# A helical minibinder for a restriction endonuclease S subunit

The target is restriction endonuclease subunit S from Eubacteriales, possibly just one domain of it.

Target sequence: MFFSTSIAEKCDTGTFSQLIKETVGGDWGQEQPKGNYTSKVTCIRGTDIPALNLGSISAAPTRYILPKNLSSKRISADNIVVEISGGSPVQATGRVALIPDAVLAHHKEELICSNFCRVMNVRSEYLYFFFQYWTYLYRNGVMFNYENSSTGLKNFNFAAFVSEEKIQIPPIDIAKRFNAMLEPIYKEIFSVGFEIEKLGAARELLLPHLMLHDFSSR

The binder is a 70-residue minibinder.

Starting design: SFAERFAELRDRGERIPRTSGRMSSRERARAYVELIDDIFEFALESSGGNIFRFFYYLFFFLDFFRRRLR

Backbone model:
Amino acid sequence: MFFSTSIAEKCDTGTFSQLIKETVGGDWGQEQPKGNYTSKVTCIRGTDIPALNLGSISAAPTRYILPKNLSSKRISADNIVVEISGGSPVQATGRVALIPDAVLAHHKEELICSNFCRVMNVRSEYLYFFFQYWTYLYRNGVMFNYENSSTGLKNFNFAAFVSEEKIQIPPIDIAKRFNAMLEPIYKEIFSVGFEIEKLGAARELLLPHLMLHDFSSR
Amino acid sequence: SFAERFAELRDRGERIPRTSGRMSSRERARAYVELIDDIFEFALESSGGNIFRFFYYLFFFLDFFRRRLR
Repeated sequence: MFFSTSIAEKCDTGTFSQLIKETVGGDWGQEQPKGNYTSKVTCIRGTDIPALNLGSISAAPTRYILPKNLSSKRISADNIVVEISGGSPVQATGRVALIPDAVLAHHKEELICSNFCRVMNVRSEYLYFFFQYWTYLYRNGVMFNYENSSTGLKNFNFAAFVSEEKIQIPPIDIAKRFNAMLEPIYKEIFSVGFEIEKLGAARELLLPHLMLHDFSSR
Repeated sequence: SFAERFAELRDRGERIPRTSGRMSSRERARAYVELIDDIFEFALESSGGNIFRFFYYLFFFLDFFRRRLR
């Protein structure tokens, strides 16, 4: 049987912090190149996360940041972006997007996140397990327990969540098998999302032309 | 029940079109993501804390779903 081999009857109880190698904060920069703000980037906001999980980055704005901030904050393959400020009474902060190599290869500009997000670099063997378990907890309202209210915005208590929320951590070989199963599925999802971006871009280019053409010949 | 939820997930996976037509590309992408999320939740909740059962259900459905995607 596929699972008849000796997997421990209870998994190791642990926390997300055990699986995180590093985190990096965001940068918002300038809307236009100005002075030393010469590094052109696409800046992922918390509001961009839902579309990113469907393979679309087209709404994320272009910004200009200091070159030193690009070198320290650029998003690498298989990083995860988490929203740490934002949300609403009915939508928790703490949602995540996975940035696989396919997204970086498809998108020509360097990526960073905004100051309202962070980038997580997780142990590669646990990438898809981490992402799916985090998403499960988010969907089930767990992040509401880790929010600090302030004027106008909710802040996700990232440090508390990753260090205190108990999760079931599988053996490394199981985590690797999970990656092997999910990686091709997400490649297909992102392939569909890239087609959505192409169709959206074509529509944006055509719409003004169609409106002008229709009325100019009357 | 367990049996009803199991069948629902399997039937949803079978009903997602492989190409656009009855369902737009965006609707298909959303349906895939939601199905993955629901499979993970079902497997975790149905495991009763048993990691063997969790990954058995999880891999069963993900393998079924992966074959649908090609």

The site is largely helical, spanning target residues Phe129 to Arg139 and Ile174 to Ile196, along with Leu54 and the N-terminal loop. The binder meets it with its second and third helices. Every structure and outcome here comes from computation, and none from experiment.

Each candidate adds mutations to the running best, initially the starting design, and replaces it only if predicted to improve on it.

## Around the target's Arg139 and Cys11

Judge the D38S candidate: does predicted binding drop?

Prediction: Yes, it drops. The binder's Asp38 forms a salt bridge with the target's Arg139, and with serine the model cannot place the binder reliably. A short, neutral side chain probably cannot replace that charge pairing.

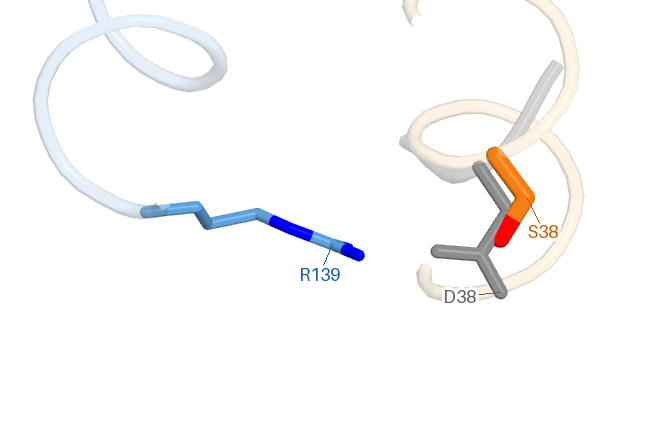
D38S beside the target's Arg139, with the old side chain gray, the new one orange and target residues blue. The close-ups each come from a single predicted structure, whose polar contacts are dashed; the text goes by what most predictions agree on, which may be fewer bonds.

Is I51A expected to increase affinity for the target?

Prediction: Yes, an increase is expected, and this becomes the running best. On the third helix, Ile51 rests against the target's Cys11 and Pro170, whereas alanine meets Lys10 and Cys11. The binder's Phe55 loses the target's Phe129. Isoleucine's branched shape may fit poorly beside this loop, though the contacts do not settle it.

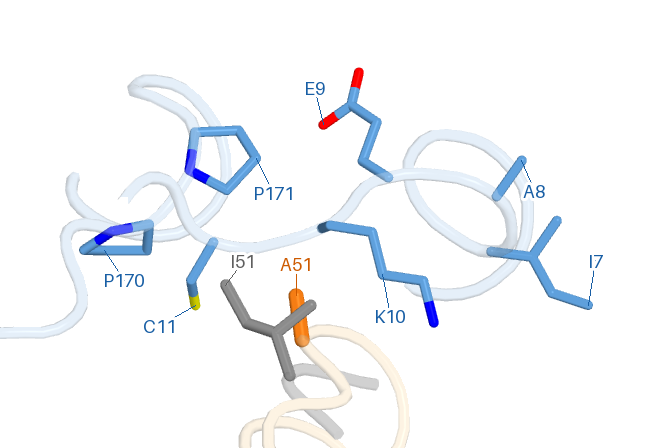
I51A near the target's Lys10, Cys11 and Pro170.

## The target's aromatic patch and adjoining helical surface

Is F40I/E45Q/L69M predicted to improve on the running best?

Prediction: No, it is a large step backward, with no dependable docked structure. Beforehand, the binder's Phe40 nestles among the target's Gln132, Tyr133, Tyr136 and Phe178, Glu45 grazes Tyr136, and Leu69 lies against Ile185 and Glu188. Removing a ring from aromatic surroundings is a plausible cause, but the mutations are not separated.

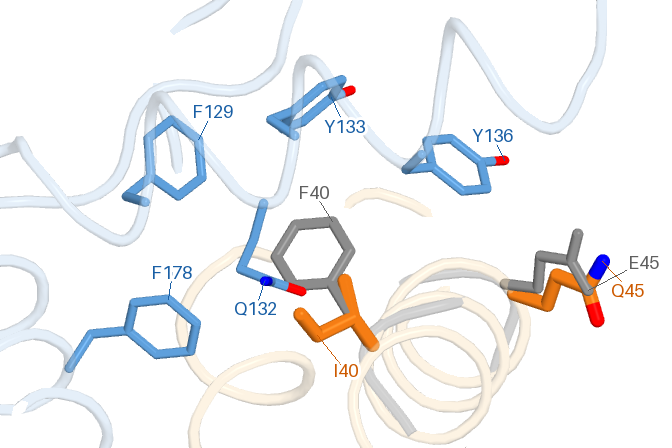
F40I and E45Q, laid onto the earlier design's pose, with the target's Gln132, Tyr133, Tyr136 and Phe178.

Can I make V33D/L44K/L69K without expecting to lose binding?

Prediction: No, binding likely falls sharply, and no trustworthy pose emerges. Val33 had covered the target's Leu54 and Ile189, Leu44 its Tyr133 and Tyr136, and Leu69 its Ile185 and Glu188. Each mutation puts a charge on a largely nonpolar surface, where shedding water is probably costly.

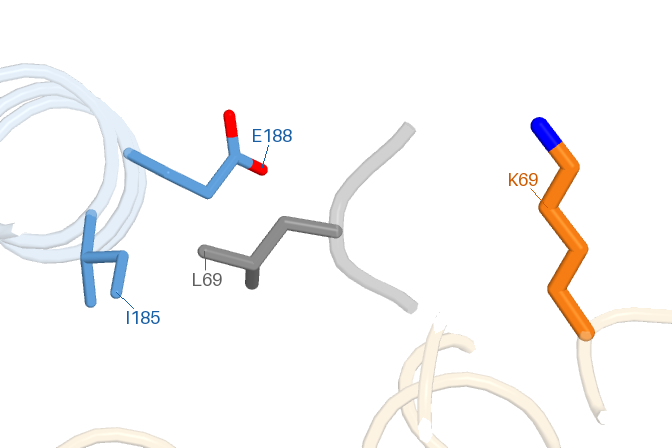
L69K, laid onto the earlier design's pose, beside the target's Ile185 and Glu188.

Judge R30F: does modelled binding drop?

Prediction: Yes, it drops. Arg30, on the second helix, leans on the target's Leu54, which phenylalanine only brushes. The binder's Phe59 gains the target's Ile174, to no net benefit. Arginine's flexible carbon chain may follow this surface better than a rigid ring.

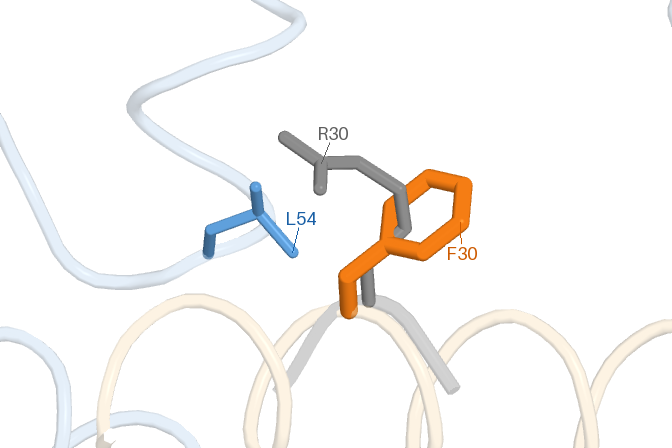
R30F beside the target's Leu54.

Is L69V expected to raise affinity?

Prediction: No, a decrease is expected. Near the binder's C-terminus, Leu69 reaches the target's Ile185 and Glu188, while valine keeps only Ile185. Phe59 again picks up the target's Ile174. Valine is shorter and less suited to helices, and either could matter.

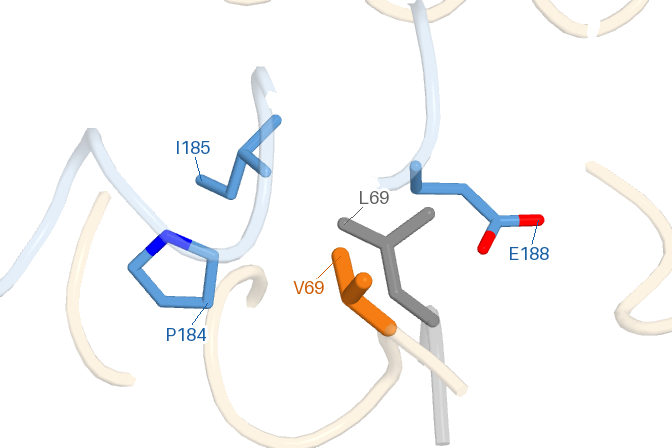
L69V near the target's Pro184, Ile185 and Glu188.

Would R28E/I36F/A51M be a predicted improvement?

Prediction: No, a step backward. Arg28 skims the target's Val192, while glutamate makes no lasting contact. Ile36 fits against the target's Leu182, Ile185 and Tyr186, but phenylalanine retains only Ile185. Met51 keeps the target's Cys11 and trades Lys10 for Gln168.

Elsewhere, the binder's Met23 gains the target's Glu188 and Ile189, while Ser25 loses Ile196 and Tyr32 loses Ile189. The second helix may be shifting, though no single mutation can be blamed.

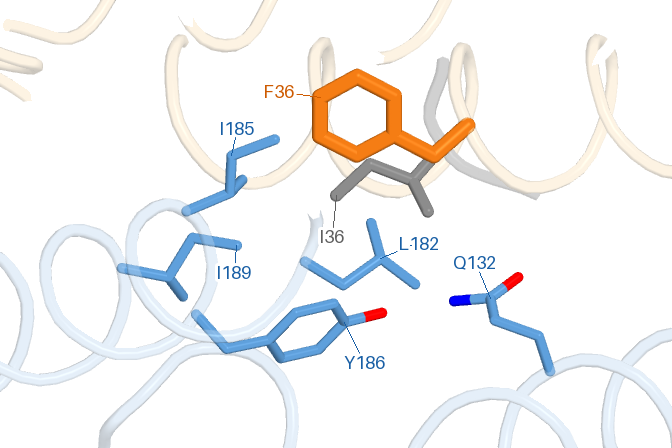
I36F among the target's Leu182, Ile185, Tyr186 and Ile189.

Can I make E41D/F59I and expect to keep binding?

Prediction: No, binding likely drops steeply, and the complex has no reliable arrangement. Glu41 had touched the target's Tyr136 and paired with Arg139. Phe59 had spanned the target's Phe2, Phe3, Arg177, Phe178 and Met181. Isoleucine probably cannot cover so broad a patch, although the shortened acid could also contribute.

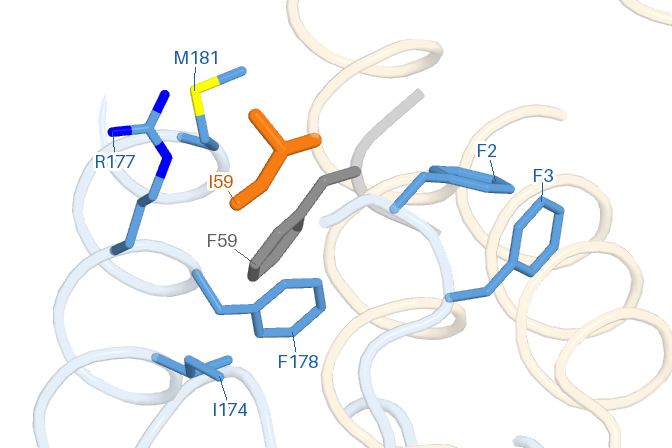
F59I near the target's Phe2, Phe3, Arg177, Phe178 and Met181.

Judge R66K: does computed binding drop?

Prediction: Yes, it drops. Arg66, late in the third helix, lies along the target's Met181 and Ile185. Lysine keeps these, adds Pro184 and preserves the charge, so the contacts do not explain the decline.

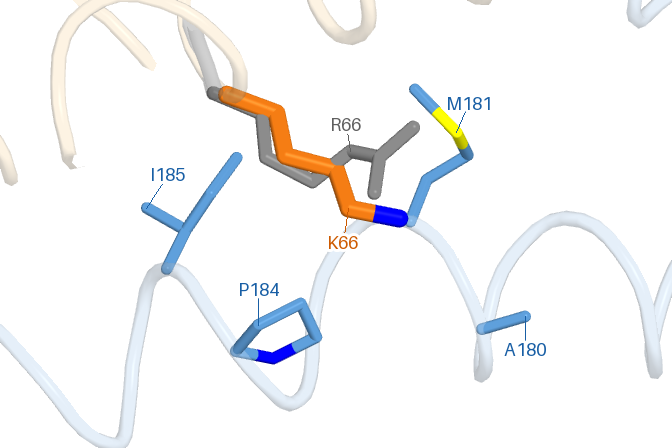
R66K beside the target's Met181, Pro184 and Ile185.

## Around the target's Tyr136

Is D37Q/E41A expected to increase affinity?

Prediction: Yes, an increase is expected, and both mutations carry forward. Asp37 touches the target's Arg139 and shares a backbone hydrogen bond with it. Glutamine keeps this, adds further hydrogen bonding to Arg139 and reaches Thr135. Ala41 stays against the target's Tyr136 but gives up glutamate's salt bridge to Arg139.

That bridge is therefore dispensable in this combination. The longer, neutral amide may compensate, but neither mutation is tested alone.

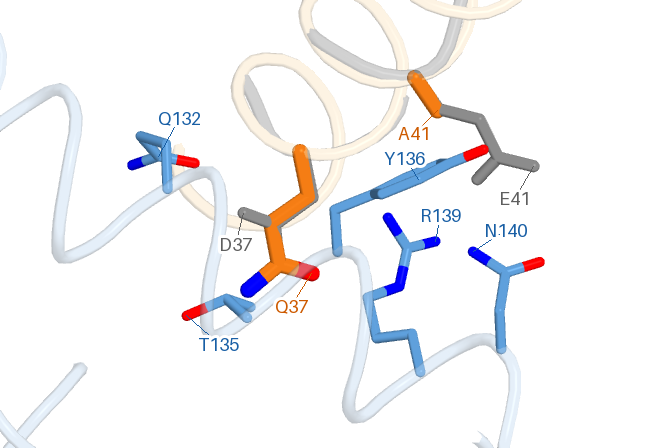
D37Q and E41A near the target's Thr135, Tyr136 and Arg139.

Is F40Q predicted to improve on the running best?

Prediction: No, it is far worse, leaving the binder's placement uncertain. Phe40 sits among the target's Phe129, Gln132, Tyr133, Tyr136 and Phe178. Glutamine brings a polar amide into this mostly aromatic pocket. This lone mutation suggests the ring is an anchor, consistent with the earlier candidate containing F40I.

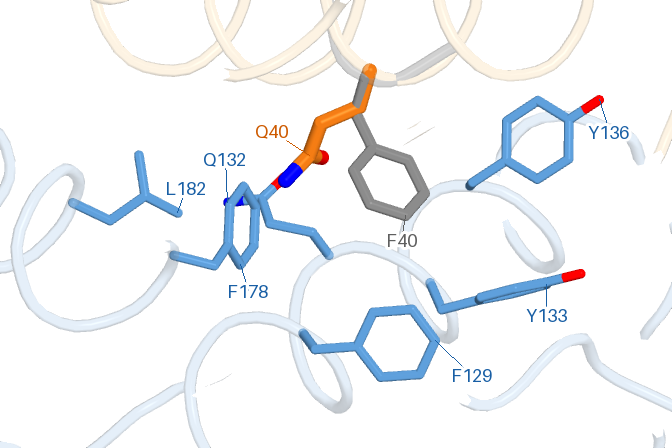
F40Q, laid onto the earlier design's pose, among the target's Phe129, Tyr133, Tyr136 and Phe178.

Can I make R30H/E45D/F52Y without a predicted loss of binding?

Prediction: No, binding likely drops. His30 still meets the target's Leu54. Asp45 keeps glutamate's hydrogen bond to the target's Tyr136 but no longer lies against it. Tyr52 extends from the target's Phe3 to Ser4, Thr5 and Ala8, while Gln37 loses its backbone hydrogen bond with Arg139. The losses may outweigh the wider loop contact, but their shares are unknown.

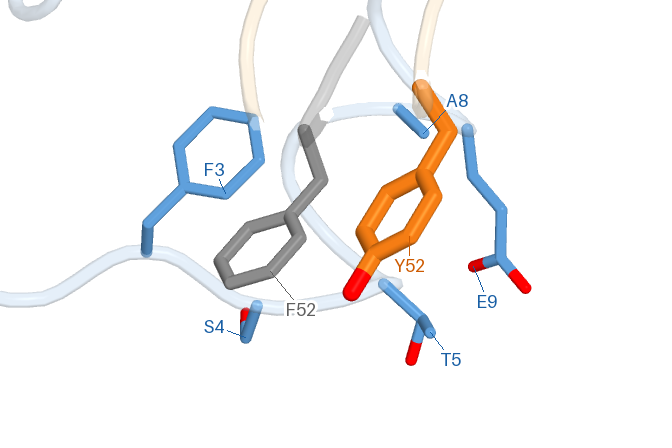
F52Y near the target's Phe3, Ser4, Thr5 and Ala8.

## Along the target's Phe178 to Val192

Judge R28K: does predicted binding drop?

Prediction: No, it climbs, and Lys28 is kept. In the running best, Arg28 forms a salt bridge with the target's Glu188. Lysine preserves it and also settles against Val192. The binder's Phe54 gains the target's Phe129, while Arg26 loses Ile196 and Ala29 loses Val192. A slim chain with a charged tip may suit this partly greasy, partly acidic spot.

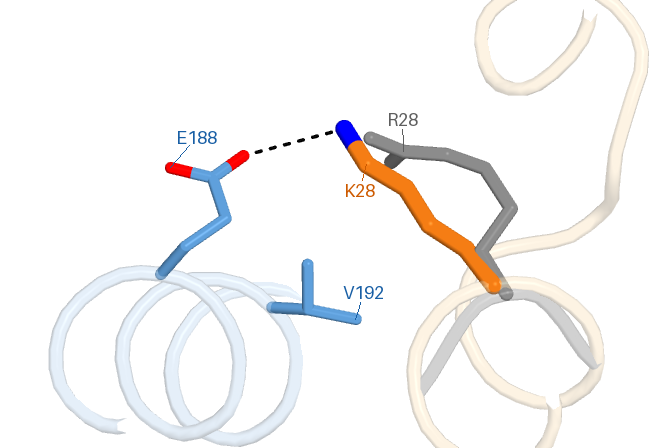
R28K beside the target's Glu188 and Val192.

Is R66W expected to increase affinity?

Prediction: No, little change is expected, so Arg66 stays. Tryptophan retains arginine's contacts with the target's Pro184 and Ile185 but loses Met181, as does the binder's Asp63. Positive charge appears unnecessary here, and the large ring brings no evident advantage.

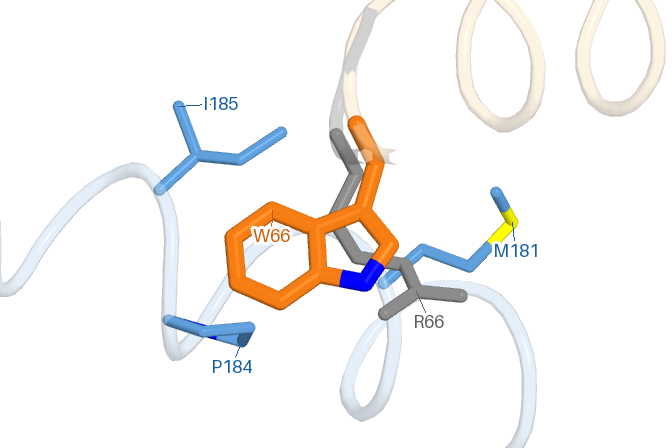
R66W beside the target's Met181, Pro184 and Ile185.

Would A29Y/A51V/R66M be a predicted improvement?

Prediction: No, a large step backward. Ala29 touches the target's Leu54, whereas tyrosine reaches Ile189, Val192 and Gly193 and hydrogen-bonds to the backbone there. Val51 adds the target's Gln168 to Cys11, and Met66 keeps only Ile185.

Meanwhile, the binder's Lys28, Tyr32 and Ile36 lose the target's Val192, Glu188 and Leu182, respectively. Tyrosine may wedge the helices apart, though its effect is not isolated.

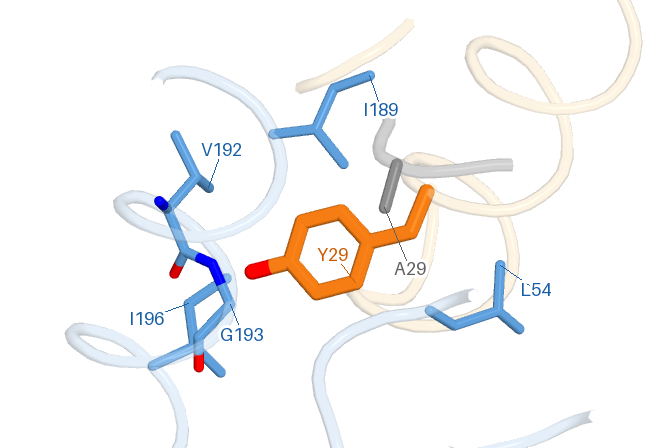
A29Y among the target's Leu54, Ile189, Val192 and Gly193.

Can I make L58Y without expecting weaker binding?

Prediction: No, binding likely drops a long way. Leu58, in the middle of the third helix, meets the target's Phe178. Tyrosine also reaches Leu182, and Gln37 gains a hydrogen bond to the target's Gln132. Yet Lys28, Tyr32 and Ile36 lose the same contacts as in the previous candidate. The bulky, hydroxyl-bearing ring probably crowds the core and displaces the neighbouring helix.

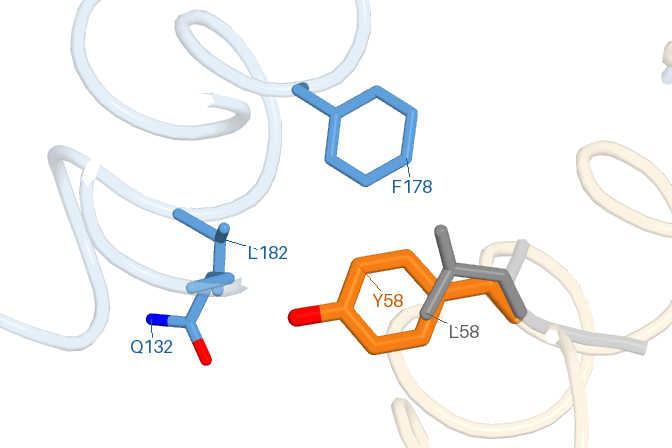
L58Y near the target's Gln132, Phe178 and Leu182.

## The target's N-terminal loop and the opposite edge

Judge A51M/F52D/R66N: does modelled binding drop?

Prediction: No, it climbs, and the whole set carries forward. Met51 extends from the target's Cys11 to Ala8 and Gln168. Where Phe52 touched the target's Phe3, aspartate hydrogen-bonds to Ser6 and the backbone of Ile7 and Ala8. Asn66 stays by the target's Ile185, gives up Pro184 and hydrogen-bonds to Met181's backbone. The binder's Phe55 gains the target's Ile7, while Phe40 and Phe54 lose Phe129.

A carboxylate suits exposed backbone NH groups, which may explain part of the gain. Credit remains shared, especially since Met51 also appears in an earlier, poorer candidate.

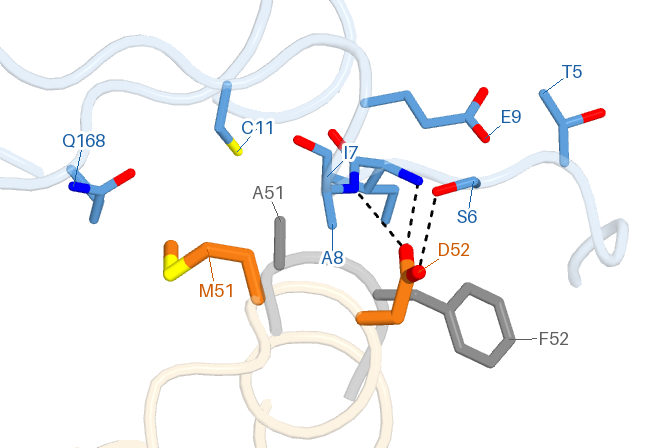
F52D and A51M near the target's Ser6, Ile7, Ala8, Cys11 and Gln168.

Is K28Y expected to increase affinity?

Prediction: No, a decrease is expected. Both side chains touch the target's Val192, and lysine's earlier salt bridge is already absent in the running best. With tyrosine, the binder's Tyr32 loses the target's Glu188, Phe65 loses Ile185, and Gln37 loses a hydrogen bond to Arg139. The ring may disturb how the helices sit.

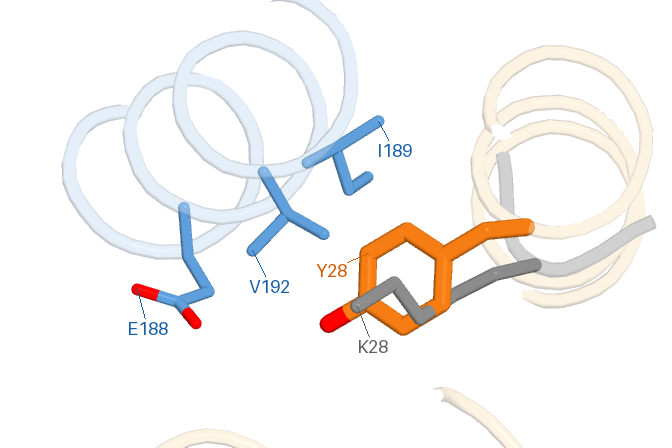
K28Y beside the target's Glu188, Ile189 and Val192.

## What the target wants

The overall best carries R28K/D37Q/E41A/I51M/F52D/R66N. It is predicted to be far better than the start, with a confidently modelled interface.

Final design: SFAERFAELRDRGERIPRTSGRMSSREKARAYVELIQDIFAFALESSGGNMDRFFYYLFFFLDFFNRRLR

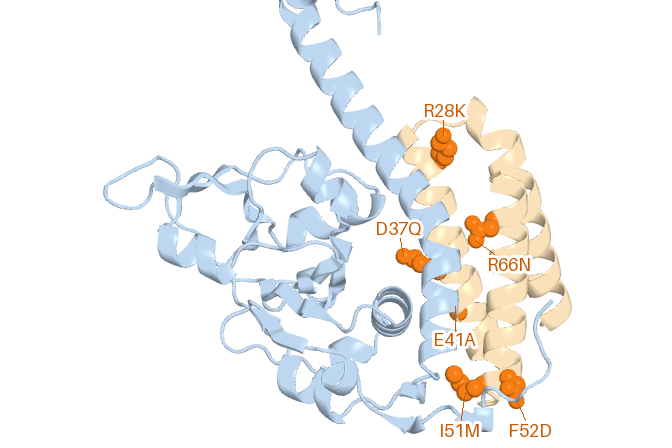
The final complex, with the target pale blue, the binder pale orange and side chains that differ from the start as orange spheres.

The predictions favor a hydrophobic core, with the binder's Phe40 among the target's Tyr133, Tyr136 and Phe178, and leucine rather than tyrosine at 58. Phe59, Val33, Ile36 and Leu44 also cover nonpolar target surface and seem worth keeping, though they are changed only in combinations.

Around that core, the predictions favor Asp38 paired with the target's Arg139, Lys28 along Val192, Arg30 against Leu54 and Leu69 against Ile185. Gln37 with Ala41 is favored as a pair. Met51, Asp52 and Asn66 are favored as a set, with the short polar side chains bonding to the target's backbone.

They argue against a polar residue at 40, charges across the hydrophobic face, and aromatic rings at 28, 30 or 58, and perhaps at 29 and 36. A larger side chain can gain contacts locally while the rest of the binder loses its fit.